Design notes: a three-helix minibinder against the editing protein ProX

The target was prolyl-tRNA editing protein ProX, which clears wrongly charged tRNA for proline. The sequence used may be one domain of it.

Target sequence: MDAYQQVANKLQELGITFDVVEHPPVFTTEQADSYIEGMEGVRTKSMFLTNRKKTQYYLLIMGDKKRLDMDDFKVQVGADRIRMASLDSLAEKMTLSAGTVSPFGLLNNEEKDILVYFDKDIVSEDIMTFHPNTNEKTIFIKSKDLFRFLESIGFTYKFLTLR

The binder was an 88-residue minibinder.

Starting design: MISDKEISEAFSEVMQELMDMAYKHFEKNGPTEKTSKTIMKKAYKLLKKNLGKFPVFTDKVIDQIADEFEEEVDFFFKEFLEDEKEKQ

This is the structural model for those sequences.
Amino acid sequence: MDAYQQVANKLQELGITFDVVEHPPVFTTEQADSYIEGMEGVRTKSMFLTNRKKTQYYLLIMGDKKRLDMDDFKVQVGADRIRMASLDSLAEKMTLSAGTVSPFGLLNNEEKDILVYFDKDIVSEDIMTFHPNTNEKTIFIKSKDLFRFLESIGFTYKFLTLR
Amino acid sequence: MISDKEISEAFSEVMQELMDMAYKHFEKNGPTEKTSKTIMKKAYKLLKKNLGKFPVFTDKVIDQIADEFEEEVDFFFKEFLEDEKEKQ
């Protein structure tokens, strides 16, 4: 079963409706946005982060045009330092590769050892968009249904006001 | 015939090479703007060398990849600055 089908099956099991756009593989934010131009839904990016000692991992979902202020984020999550998590950690913990990070990768995080955060700026939007564990599709899902998905697979989340 | 899998694997491999190269340059030369500029010059060369043979990686797409990679370089820069402070 491919990575997208695992996501789709879980969402269907929960009775969550969603729309999907299929497109050629995308490797940049601008390339991805071109395939869904004009459609309703906030464009997001997901950042997989860790602390200095690599003892805690974080997944931050934010608007795809916004730059993360690492000093702001470390204070809000109580870390002494924040780093980008390695591509090896991404593969190990979420079964994802570069360019495909999304909250749907949490479906594969058996240890439940990733803290999940959303930038408050995107939470008020009705529909969010993601690459559902593939760079060949864009999913459109209601924000409330994404939160139901996270809860159903055993994750909690917090909202942050990011600078 | 070039498959989507081959294209995606080539992308993943070059991105890993870019990250390793950036880390090594900051480690050797320190976290300076000159080091960052050198890293970006090398990144463009590696992207064109490894990806330019695939039609999907037009010059425009390569520029976009490089712009997104530069954000990663900024993160490395800040991390190495913090490491220098701890050694002092």
């Amino acid at each position: 079963m491919d990575a997208y089908q695992q996501v789709a099956n879980k969402l269907q099991e929960l009775g969550i409706t969603f729309d999907v756009v299929e497109h050629p593989p995308v490797f940049t934010t601008e390339q991805a946005d071109s395939y869904i131009e004009g459609m309703e839904g906030v464009r997001t990016k997901s950042m997989f982060l860790t602390n200095r000692k690599k003892t805690q991992y974080y997944l931050l979902i934010m608007g795809d045009k916004k730059r993360l202020d690492m000093d702001d984020f470390k204070v809000q999550v109580g870390a002494d330092r924040i780093r980008m998590a390695s591509l090896d950690s991404l593969a190990e913990k979420m079964t994802l590769s570069a360019g495909t990070v999304s909250p749907f990768g949490l479906l594969n995080n058996e240890e439940k050892d990733i803290l999940v955060y959303f930038d408050k700026d995107i939470v008020s939007e009705d529909i969010m968009t993601f690459h559902p564990n593939t760079n060949e599709k864009t999913i459109f899902i209601k924000s409330k249904d994404l939160f139901r998905f996270l809860e159903s697979i055993g994750f909690t989340y917090k909202f942050l006001t990011l600078r | 015939m070039i498959s989507d899998k081959e294209i995606s694997e080539a992308f993943s491999e070059v991105m890993q090479e870019l990250m390793d190269m950036a880390y090594k340059h900051f480690e050797k030369n320190g976290p300076t703007e000159k080091t960052s500029k050198t890293i970006m010059k090398k990144a463009y060369k590696l992207l064109k060398k490894n990806l330019g043979k695939f039609p999907v990686f037009t010059d425009k797409v390569i520029d976009q990849i490089a712009d997104e990679f530069e954000e990663e370089v900024d993160f490395f820069f800040k991390e190495f600055l913090e490491d220098e402070k701890e050694k002092q």

In the starting model, helices 1 and 3 of the binder lay against the target, helped by the loop before helix 3. On helix 1, binder Ile7 and Phe11 packed against target Phe27, joined there by Val56 and Phe57 from the loop. Further along helix 1, Gln16 rested on target Leu87. Helix 3 began with Gln64, Ile65 and Glu68 over target residues Thr28 to Glu30. Its middle placed Phe75 among target Met47, Met70 and Met84. Its far end was rich in acidic residues, facing target Arg52, Arg81 and Arg83.

Every structure here was a computed model, and each verdict on binding was judged from those models and their predicted interfaces, not measured at the bench. Each trial was compared with the current lead, meaning the best design up to that point.

1. Trial 1 made one edit on helix 3, Glu68 to Leu. Glu68 had packed on target Thr28 and hydrogen-bonded to both the backbone and the side chain of target Thr29. Following Glu68 to Leu, this binder was predicted to bind the target far more weakly, and the starting design stayed the current lead. Leu68 made no steady contact with the target, although binder Glu71 gained a salt bridge to target Arg67. The likely reason is that a greasy side chain could not replace the hydrogen bonds to Thr29.

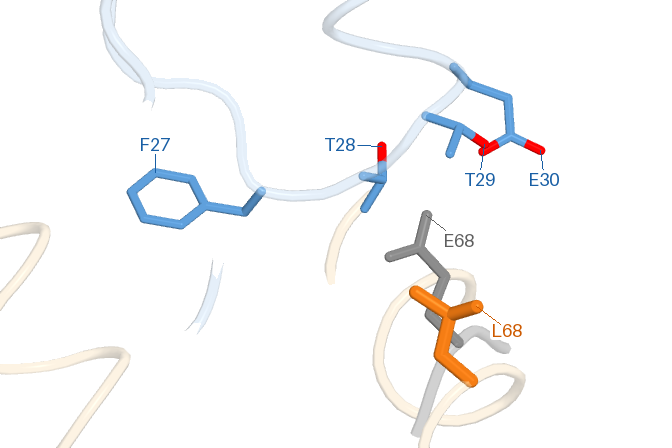
Glu68 to Leu near target Phe27, Thr28, Thr29 and Glu30, with the old side chain in gray, the new one in orange and the target's residues in blue. Throughout, dashed lines are the polar contacts of just the one model drawn; only those that persist from model to model count as bonds in the text.

2. Trial 2 made one edit on helix 1, Met19 to Arg. Met19 had no steady contact with the target. Scoring Met19 to Arg suggested better binding to the target, and the edited design became the current lead. In the model, Arg19 packed on target Leu87, and binder Glu71 also came to rest on target Arg67. The longer side chain's new contact with Leu87 may have helped, but no partner for its positive charge appeared, so the contacts explained the gain only in part.

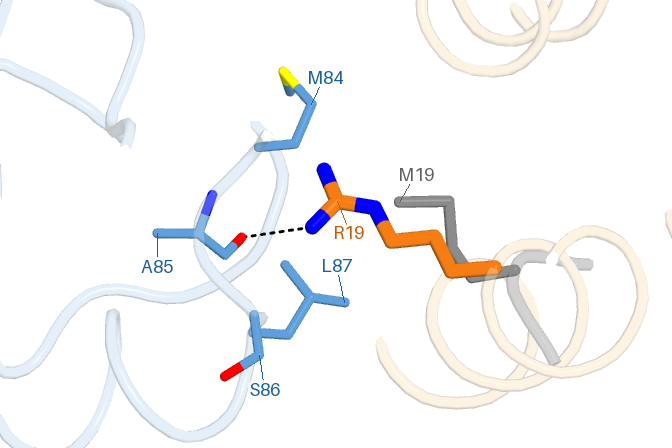
Met19 to Arg beside target Met84, Ala85, Ser86 and Leu87.

3. Trial 3 made two edits, Ile7 to Leu on helix 1 and Gln64 to His on helix 3. Ile7 had packed on target Phe27; Gln64 had packed on target Thr28 and Glu30 and hydrogen-bonded to both. For binding to the target, the pair was predicted to be harmful, and the current lead was kept. Leu7 only grazed Phe27. His64 still packed on Thr28 and Glu30 but lost both hydrogen bonds, a plausible cost, though the two edits were not separated. A new contact between binder Phe75 and target Leu68 did not make up the difference.

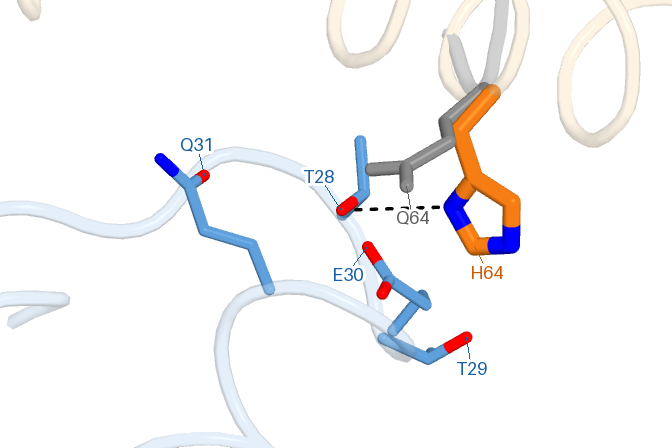
Gln64 to His near target Thr28, Thr29, Glu30 and Gln31.

4. Trial 4 made two neighbouring edits on helix 3, Asp74 to Phe and Phe75 to Asn. Asp74 had formed a salt bridge with target Arg67, while Phe75 had packed among target Met47, Met70 and Met84. As far as binding the target went, the pair was predicted to be detrimental, so the current lead did not change. Phe74 still lay on Arg67 but had no charge to offer it, and Asn75 kept only Met70. Binder Ile65 and Glu72 also lost their contacts with Thr28 and Met84, while binder Lys78 gained a salt bridge to target Asp71. A small polar residue probably suited the methionine cluster poorly, though either edit could have contributed.

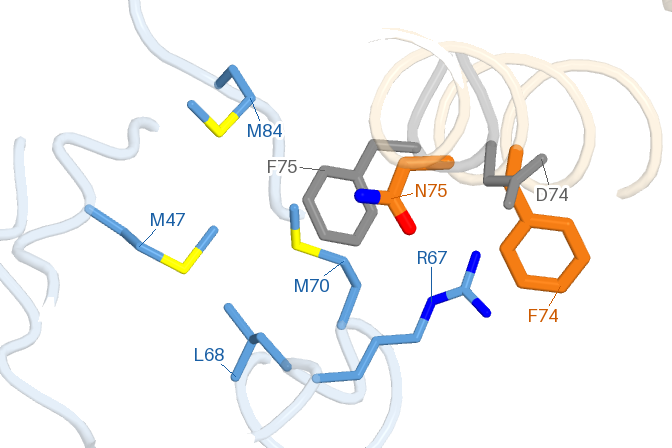
Asp74 to Phe and Phe75 to Asn among target Met47, Arg67, Leu68, Met70 and Met84.

5. Trial 5 returned to helix 1 with a single edit, Ile7 to Val. Ile7 packed on target Phe27. Following Ile7 to Val, this binder was predicted to bind the target about as strongly as before, and the edit was not carried forward. Val7 packed on the same phenylalanine. The two side chains are both branched and greasy, differing by one carbon, which probably explains the small effect.

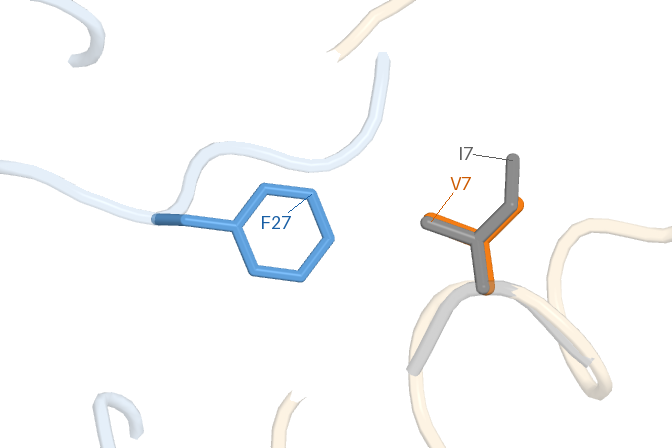
Ile7 to Val against target Phe27.

6. Trial 6 made two edits on helix 3, Glu71 to Asp and Glu79 to Lys. Glu71 had formed a salt bridge with target Lys45 and packed on target Arg67; Glu79 had packed on target Arg83 and paired with its charge. Scoring the pair suggested much poorer binding to the target, and the current lead stood. Asp71 paired with Arg67 but no longer with Lys45. Lys79 still packed on Arg83, now with two positive charges close together. That repulsion is a likely contributor, but the shorter acid at 71 was changed at the same time.

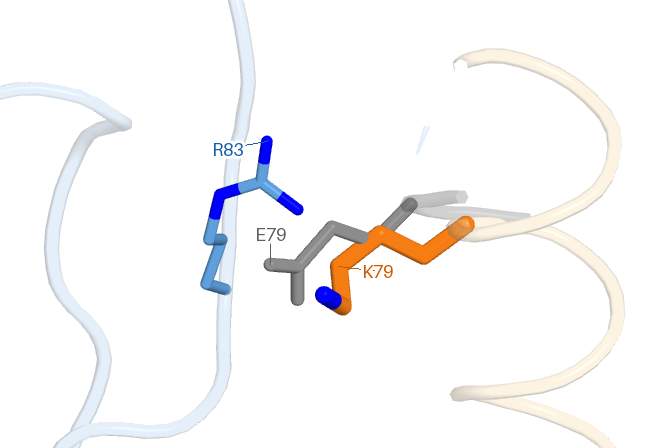
Glu79 to Lys facing target Arg83.

7. Trial 7 made one edit on helix 1, Met15 to Leu. Met15 had only a marginal contact with target Leu87. For binding to the target, Met15 to Leu was predicted to be inconsequential, and the current lead was retained. Leu15 touched target Ala98 just as lightly. One greasy side chain had replaced another where little contact was at stake, which probably explains the result.

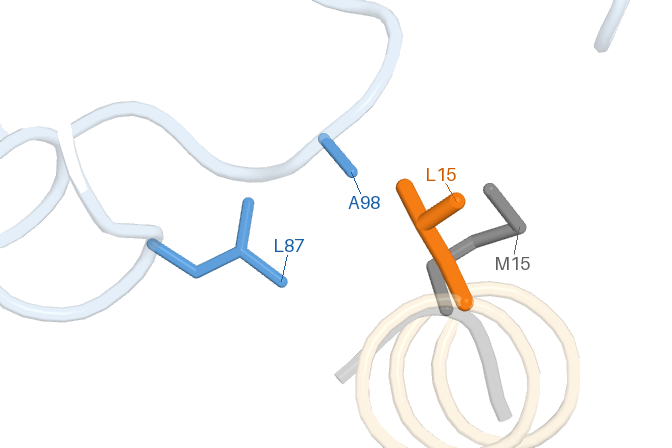
Met15 to Leu near target Leu87 and Ala98.

8. Trial 8 made one edit near the start of helix 1, Lys5 to Ser. Lys5 had no steady contact with the target. As far as binding the target went, Lys5 to Ser was predicted to be roughly neutral, and the current lead kept its lysine. Ser5 made no steady contact either, so losing the long charged chain probably removed nothing from the interface.

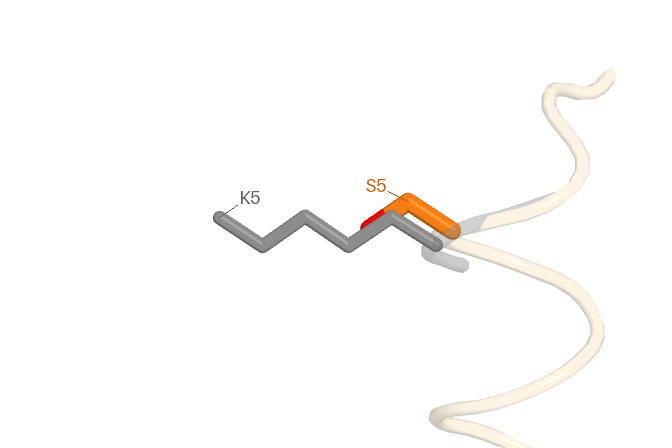
Lys5 to Ser on the binder, with no target residue close enough to be drawn.

9. Trial 9 made two edits on helix 3, Val61 to Pro and Glu82 to Gly. Val61 had packed on target Gln31. Glu82 had packed on target Arg81, with target Asp71, another acid, nearby. Following these edits, this binder was predicted to bind the target far more weakly, and neither was kept. The model gave no dependable placement for either new residue, so their contacts could not be read. Proline and glycine both tend to unsettle helices, which may be the cause, but the pair does not show which mattered more.

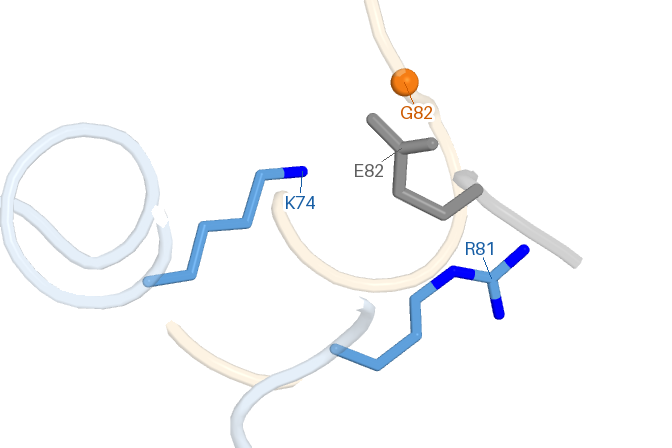
Glu82 to Gly near target Lys74 and Arg81, with the variant laid onto the earlier design's pose.

10. Trial 10 made two edits on helix 1, Ile7 to Leu and Gln16 to Arg. Ile7 had packed on target Phe27 and Gln16 on target Leu87. Scoring the pair suggested better binding to the target, and the new design became the current lead with both edits aboard. Leu7 barely reached Phe27. Arg16 kept the packing on Leu87 and added a salt bridge to target Asp88, while binder Asp4 came to pack on target Glu136. The new charge pair is the likeliest source of the gain, though Gln16 to Arg was not tried alone.

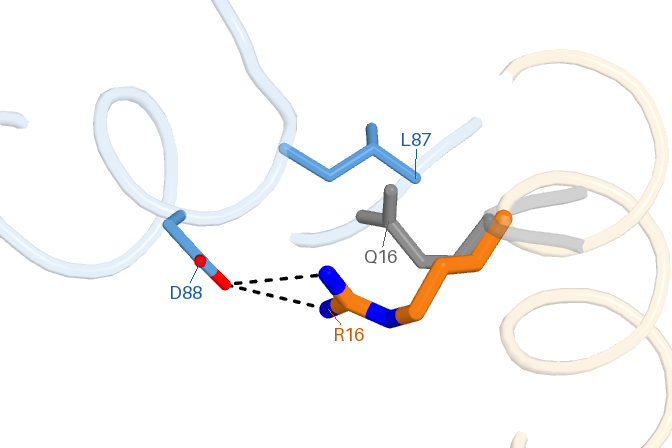
Gln16 to Arg beside target Leu87 and Asp88.

11. Trial 11 made one edit on helix 3, Glu70 to Gln. Glu70 had no steady contact with the target. For binding to the target, Glu70 to Gln was predicted to make little difference, and the current lead was unchanged. Gln70 also stayed clear of the target, which fits the result. Elsewhere, binder Lys78 gained a salt bridge to target Asp71, without a visible benefit to the prediction.

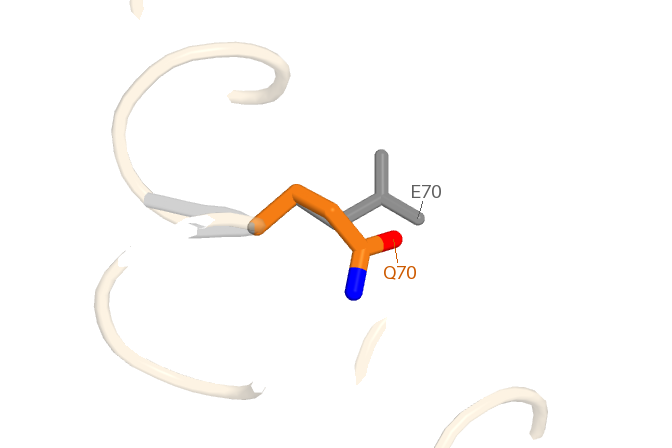
Glu70 to Gln on the binder, with no target residue close enough to be drawn.

12. Trial 12 made two edits on helix 3, Ile65 to Asn and Glu86 to Asp. Ile65 had packed on target Thr28; Glu86 had formed salt bridges with target Arg52 and Arg81. As far as binding the target went, the pair was predicted to be strongly detrimental, and the current lead was kept. Asn65 made only faint contact with Phe27 and Thr28, while Asp86 held both salt bridges. Binder Leu7 and Asp83 even gained contacts, with Phe27 and Arg83. The loss of greasy packing at 65 is therefore the more likely fault, although the edits were not separated.

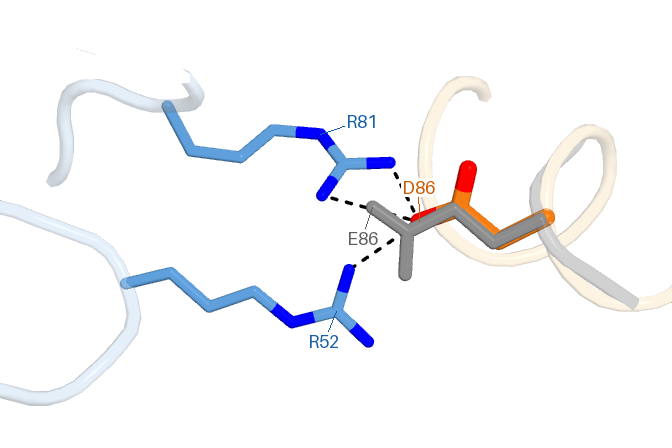
Glu86 to Asp near target Arg52 and Arg81.

13. Trial 13 made two edits, Arg19 to Leu on helix 1 and Gln64 to His on helix 3. Arg19 had packed on target Leu87; Gln64 had packed on and hydrogen-bonded to target Thr28 and Glu30. Following these edits, this binder was predicted to bind the target far more weakly, and the current lead held. Leu19 still packed on Leu87, and His64 still packed on Thr28 and Glu30 but without the hydrogen bonds. Binder Glu82 also lost its salt bridges to target Lys74 and Arg81. The missing polar contacts probably contributed, but the share due to each edit is unknown.

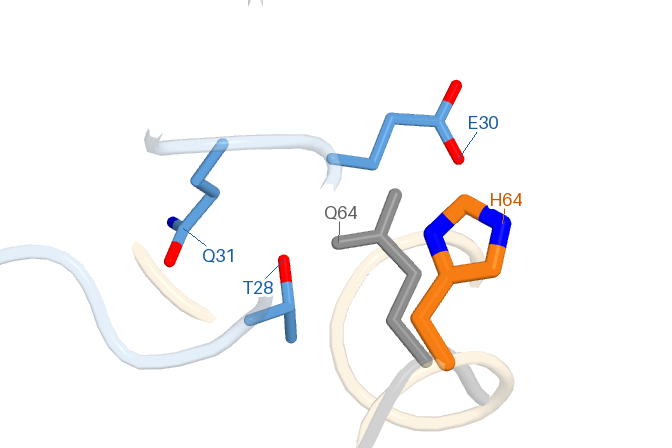
Gln64 to His near target Thr28, Glu30 and Gln31.

14. Trial 14 made one edit toward the end of helix 3, Asp83 to Glu. Asp83 had formed a salt bridge with target Arg81. Scoring Asp83 to Glu suggested nearly unchanged binding to the target, and the current lead kept its aspartate. Glu83 paired with target Arg83 instead. Swapping one arginine partner for another while keeping the negative charge probably left the balance much as it was.

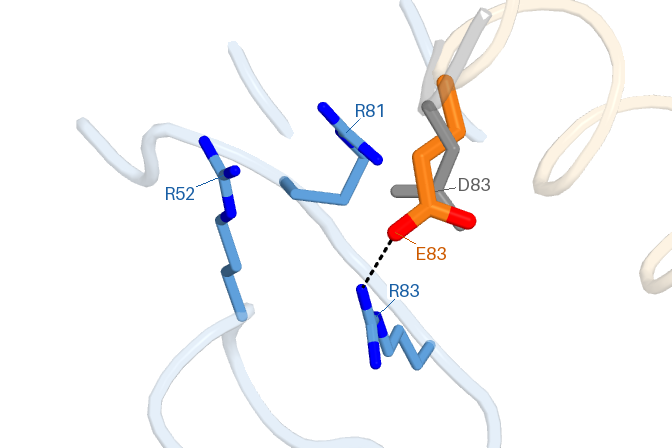
Asp83 to Glu near target Arg52, Arg81 and Arg83.

15. Trial 15 made one edit on helix 1, Phe11 to Met. Phe11 had packed on target Phe27 and Ala98. For binding to the target, Phe11 to Met was predicted to be harmful, and the current lead kept its phenylalanine. Met11 still packed on Phe27 but not on Ala98, and neighbouring binder Met15 lost its own contact with Ala98. The flexible, non-aromatic methionine probably filled this greasy patch less well.

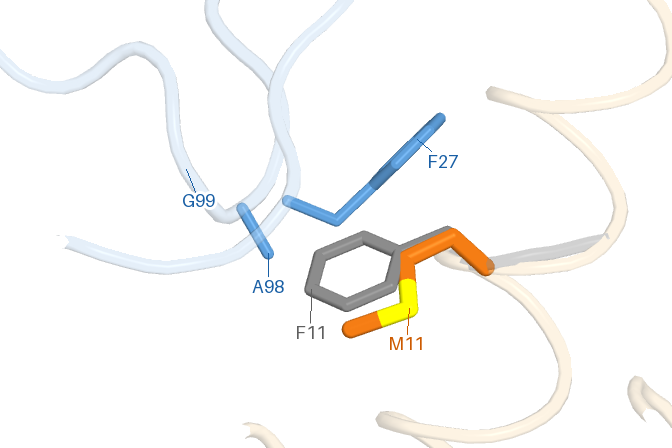
Phe11 to Met near target Phe27, Ala98 and Gly99.

16. Trial 16 made two edits on helix 3, Glu68 to Ala and Glu79 to Leu. Glu68 had packed on target Thr28 and hydrogen-bonded to the backbone and side chain of Thr29; Glu79 had packed on target Arg83 and formed a salt bridge with it. As far as binding the target went, the pair was predicted to be detrimental, and the current lead remained. Ala68 had no steady contact with the target. Leu79 packed on target Arg81 and Arg83 but could not answer their charge. Lost polar contacts at both positions are a reasonable explanation, with the shares unresolved.

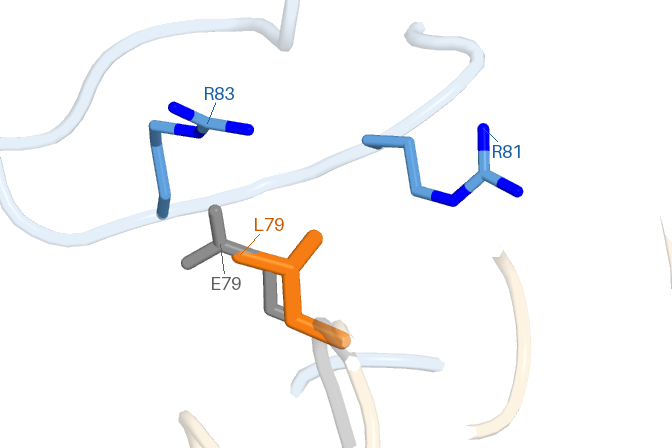
Glu79 to Leu against target Arg81 and Arg83.

17. Trial 17 made two edits on helix 3, Glu79 to Asp and Glu82 to Asp. Glu79 had packed on and paired with target Arg83. Glu82 had packed on target Arg81 and formed salt bridges with Arg81 and Lys74, with the like charge of target Asp71 close by. Following these edits, this binder was predicted to bind the target more strongly, and it became the current lead. Asp79 formed salt bridges with both Arg81 and Arg83, and its backbone hydrogen-bonded to Arg81. Asp82 kept its packing on Arg81 but lost both salt bridges. Binder Lys78 and Asp83 gained salt bridges to target Asp71 and Arg83. The richer charge pairing around Asp79 is the likely reason, though the edits came together.

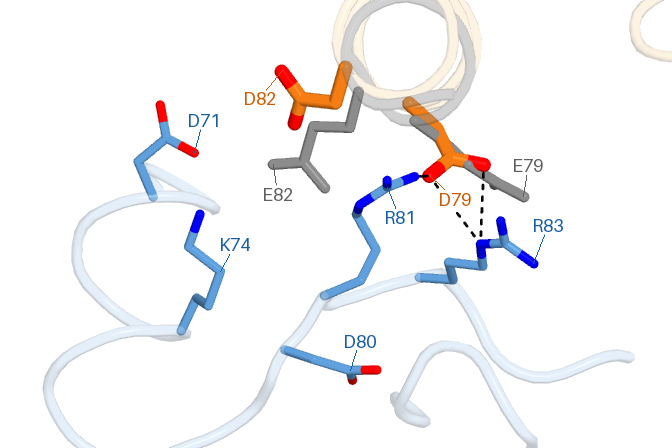
Glu79 to Asp and Glu82 to Asp near target Asp71, Lys74, Asp80, Arg81 and Arg83.

The design from trial 17 was the overall best, and its binding was predicted to be far stronger than that of the starting design. It carried five changes: Ile7 to Leu, Gln16 to Arg, Met19 to Arg, Glu79 to Asp and Glu82 to Asp. Whether it binds in reality remained untested.

Final design: MISDKELSEAFSEVMRELRDMAYKHFEKNGPTEKTSKTIMKKAYKLLKKNLGKFPVFTDKVIDQIADEFEEEVDFFFKDFLDDEKEKQ

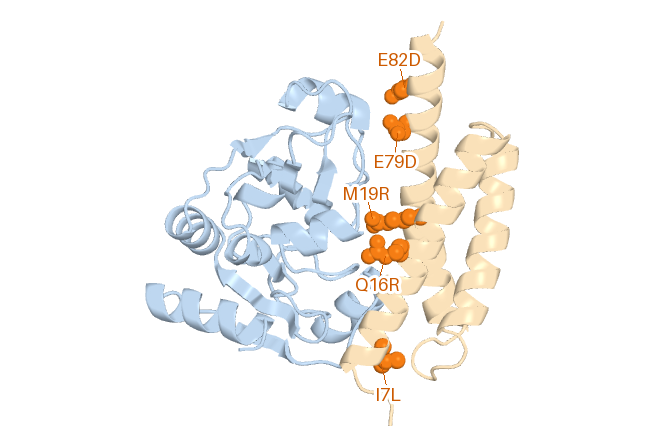
The whole final complex, with the target in pale blue, the binder in pale orange and the side chains that differ from the start as orange spheres.

What this target wants from a binder

On helix 1, the predictions favoured an aromatic side chain at 11, against target Phe27 and Ala98. Position 7 was forgiving: valine matched isoleucine, and leucine appeared in both a weaker and a stronger pair. Arginine was favoured at 19, though contacts explained this only partly, and at 16, where it could meet target Asp88, though that edit was tested only alongside another.

On helix 3, Glu68 was the clearest polar anchor. Replacing it with leucine alone was costly in the predictions, and alanine featured in a weaker pair. Gln64 also looked worth keeping, since histidine appeared in two weaker pairs, never alone. Greasy residues seemed best at 65 and 75, again judged only from paired edits.

The far end of helix 3 called for acids facing target Arg52, Arg81 and Arg83. At 79, aspartate was in a stronger pair, while lysine and leucine were in weaker ones. At 83, aspartate and glutamate were predicted to serve about equally.

The predictions advised against positive charge facing the arginines, against trading the hydrogen bonds at Thr29 for grease, and, more tentatively, against proline or glycine within helix 3. Positions 5 and 70, away from the target, offered little to gain in the single edits tried.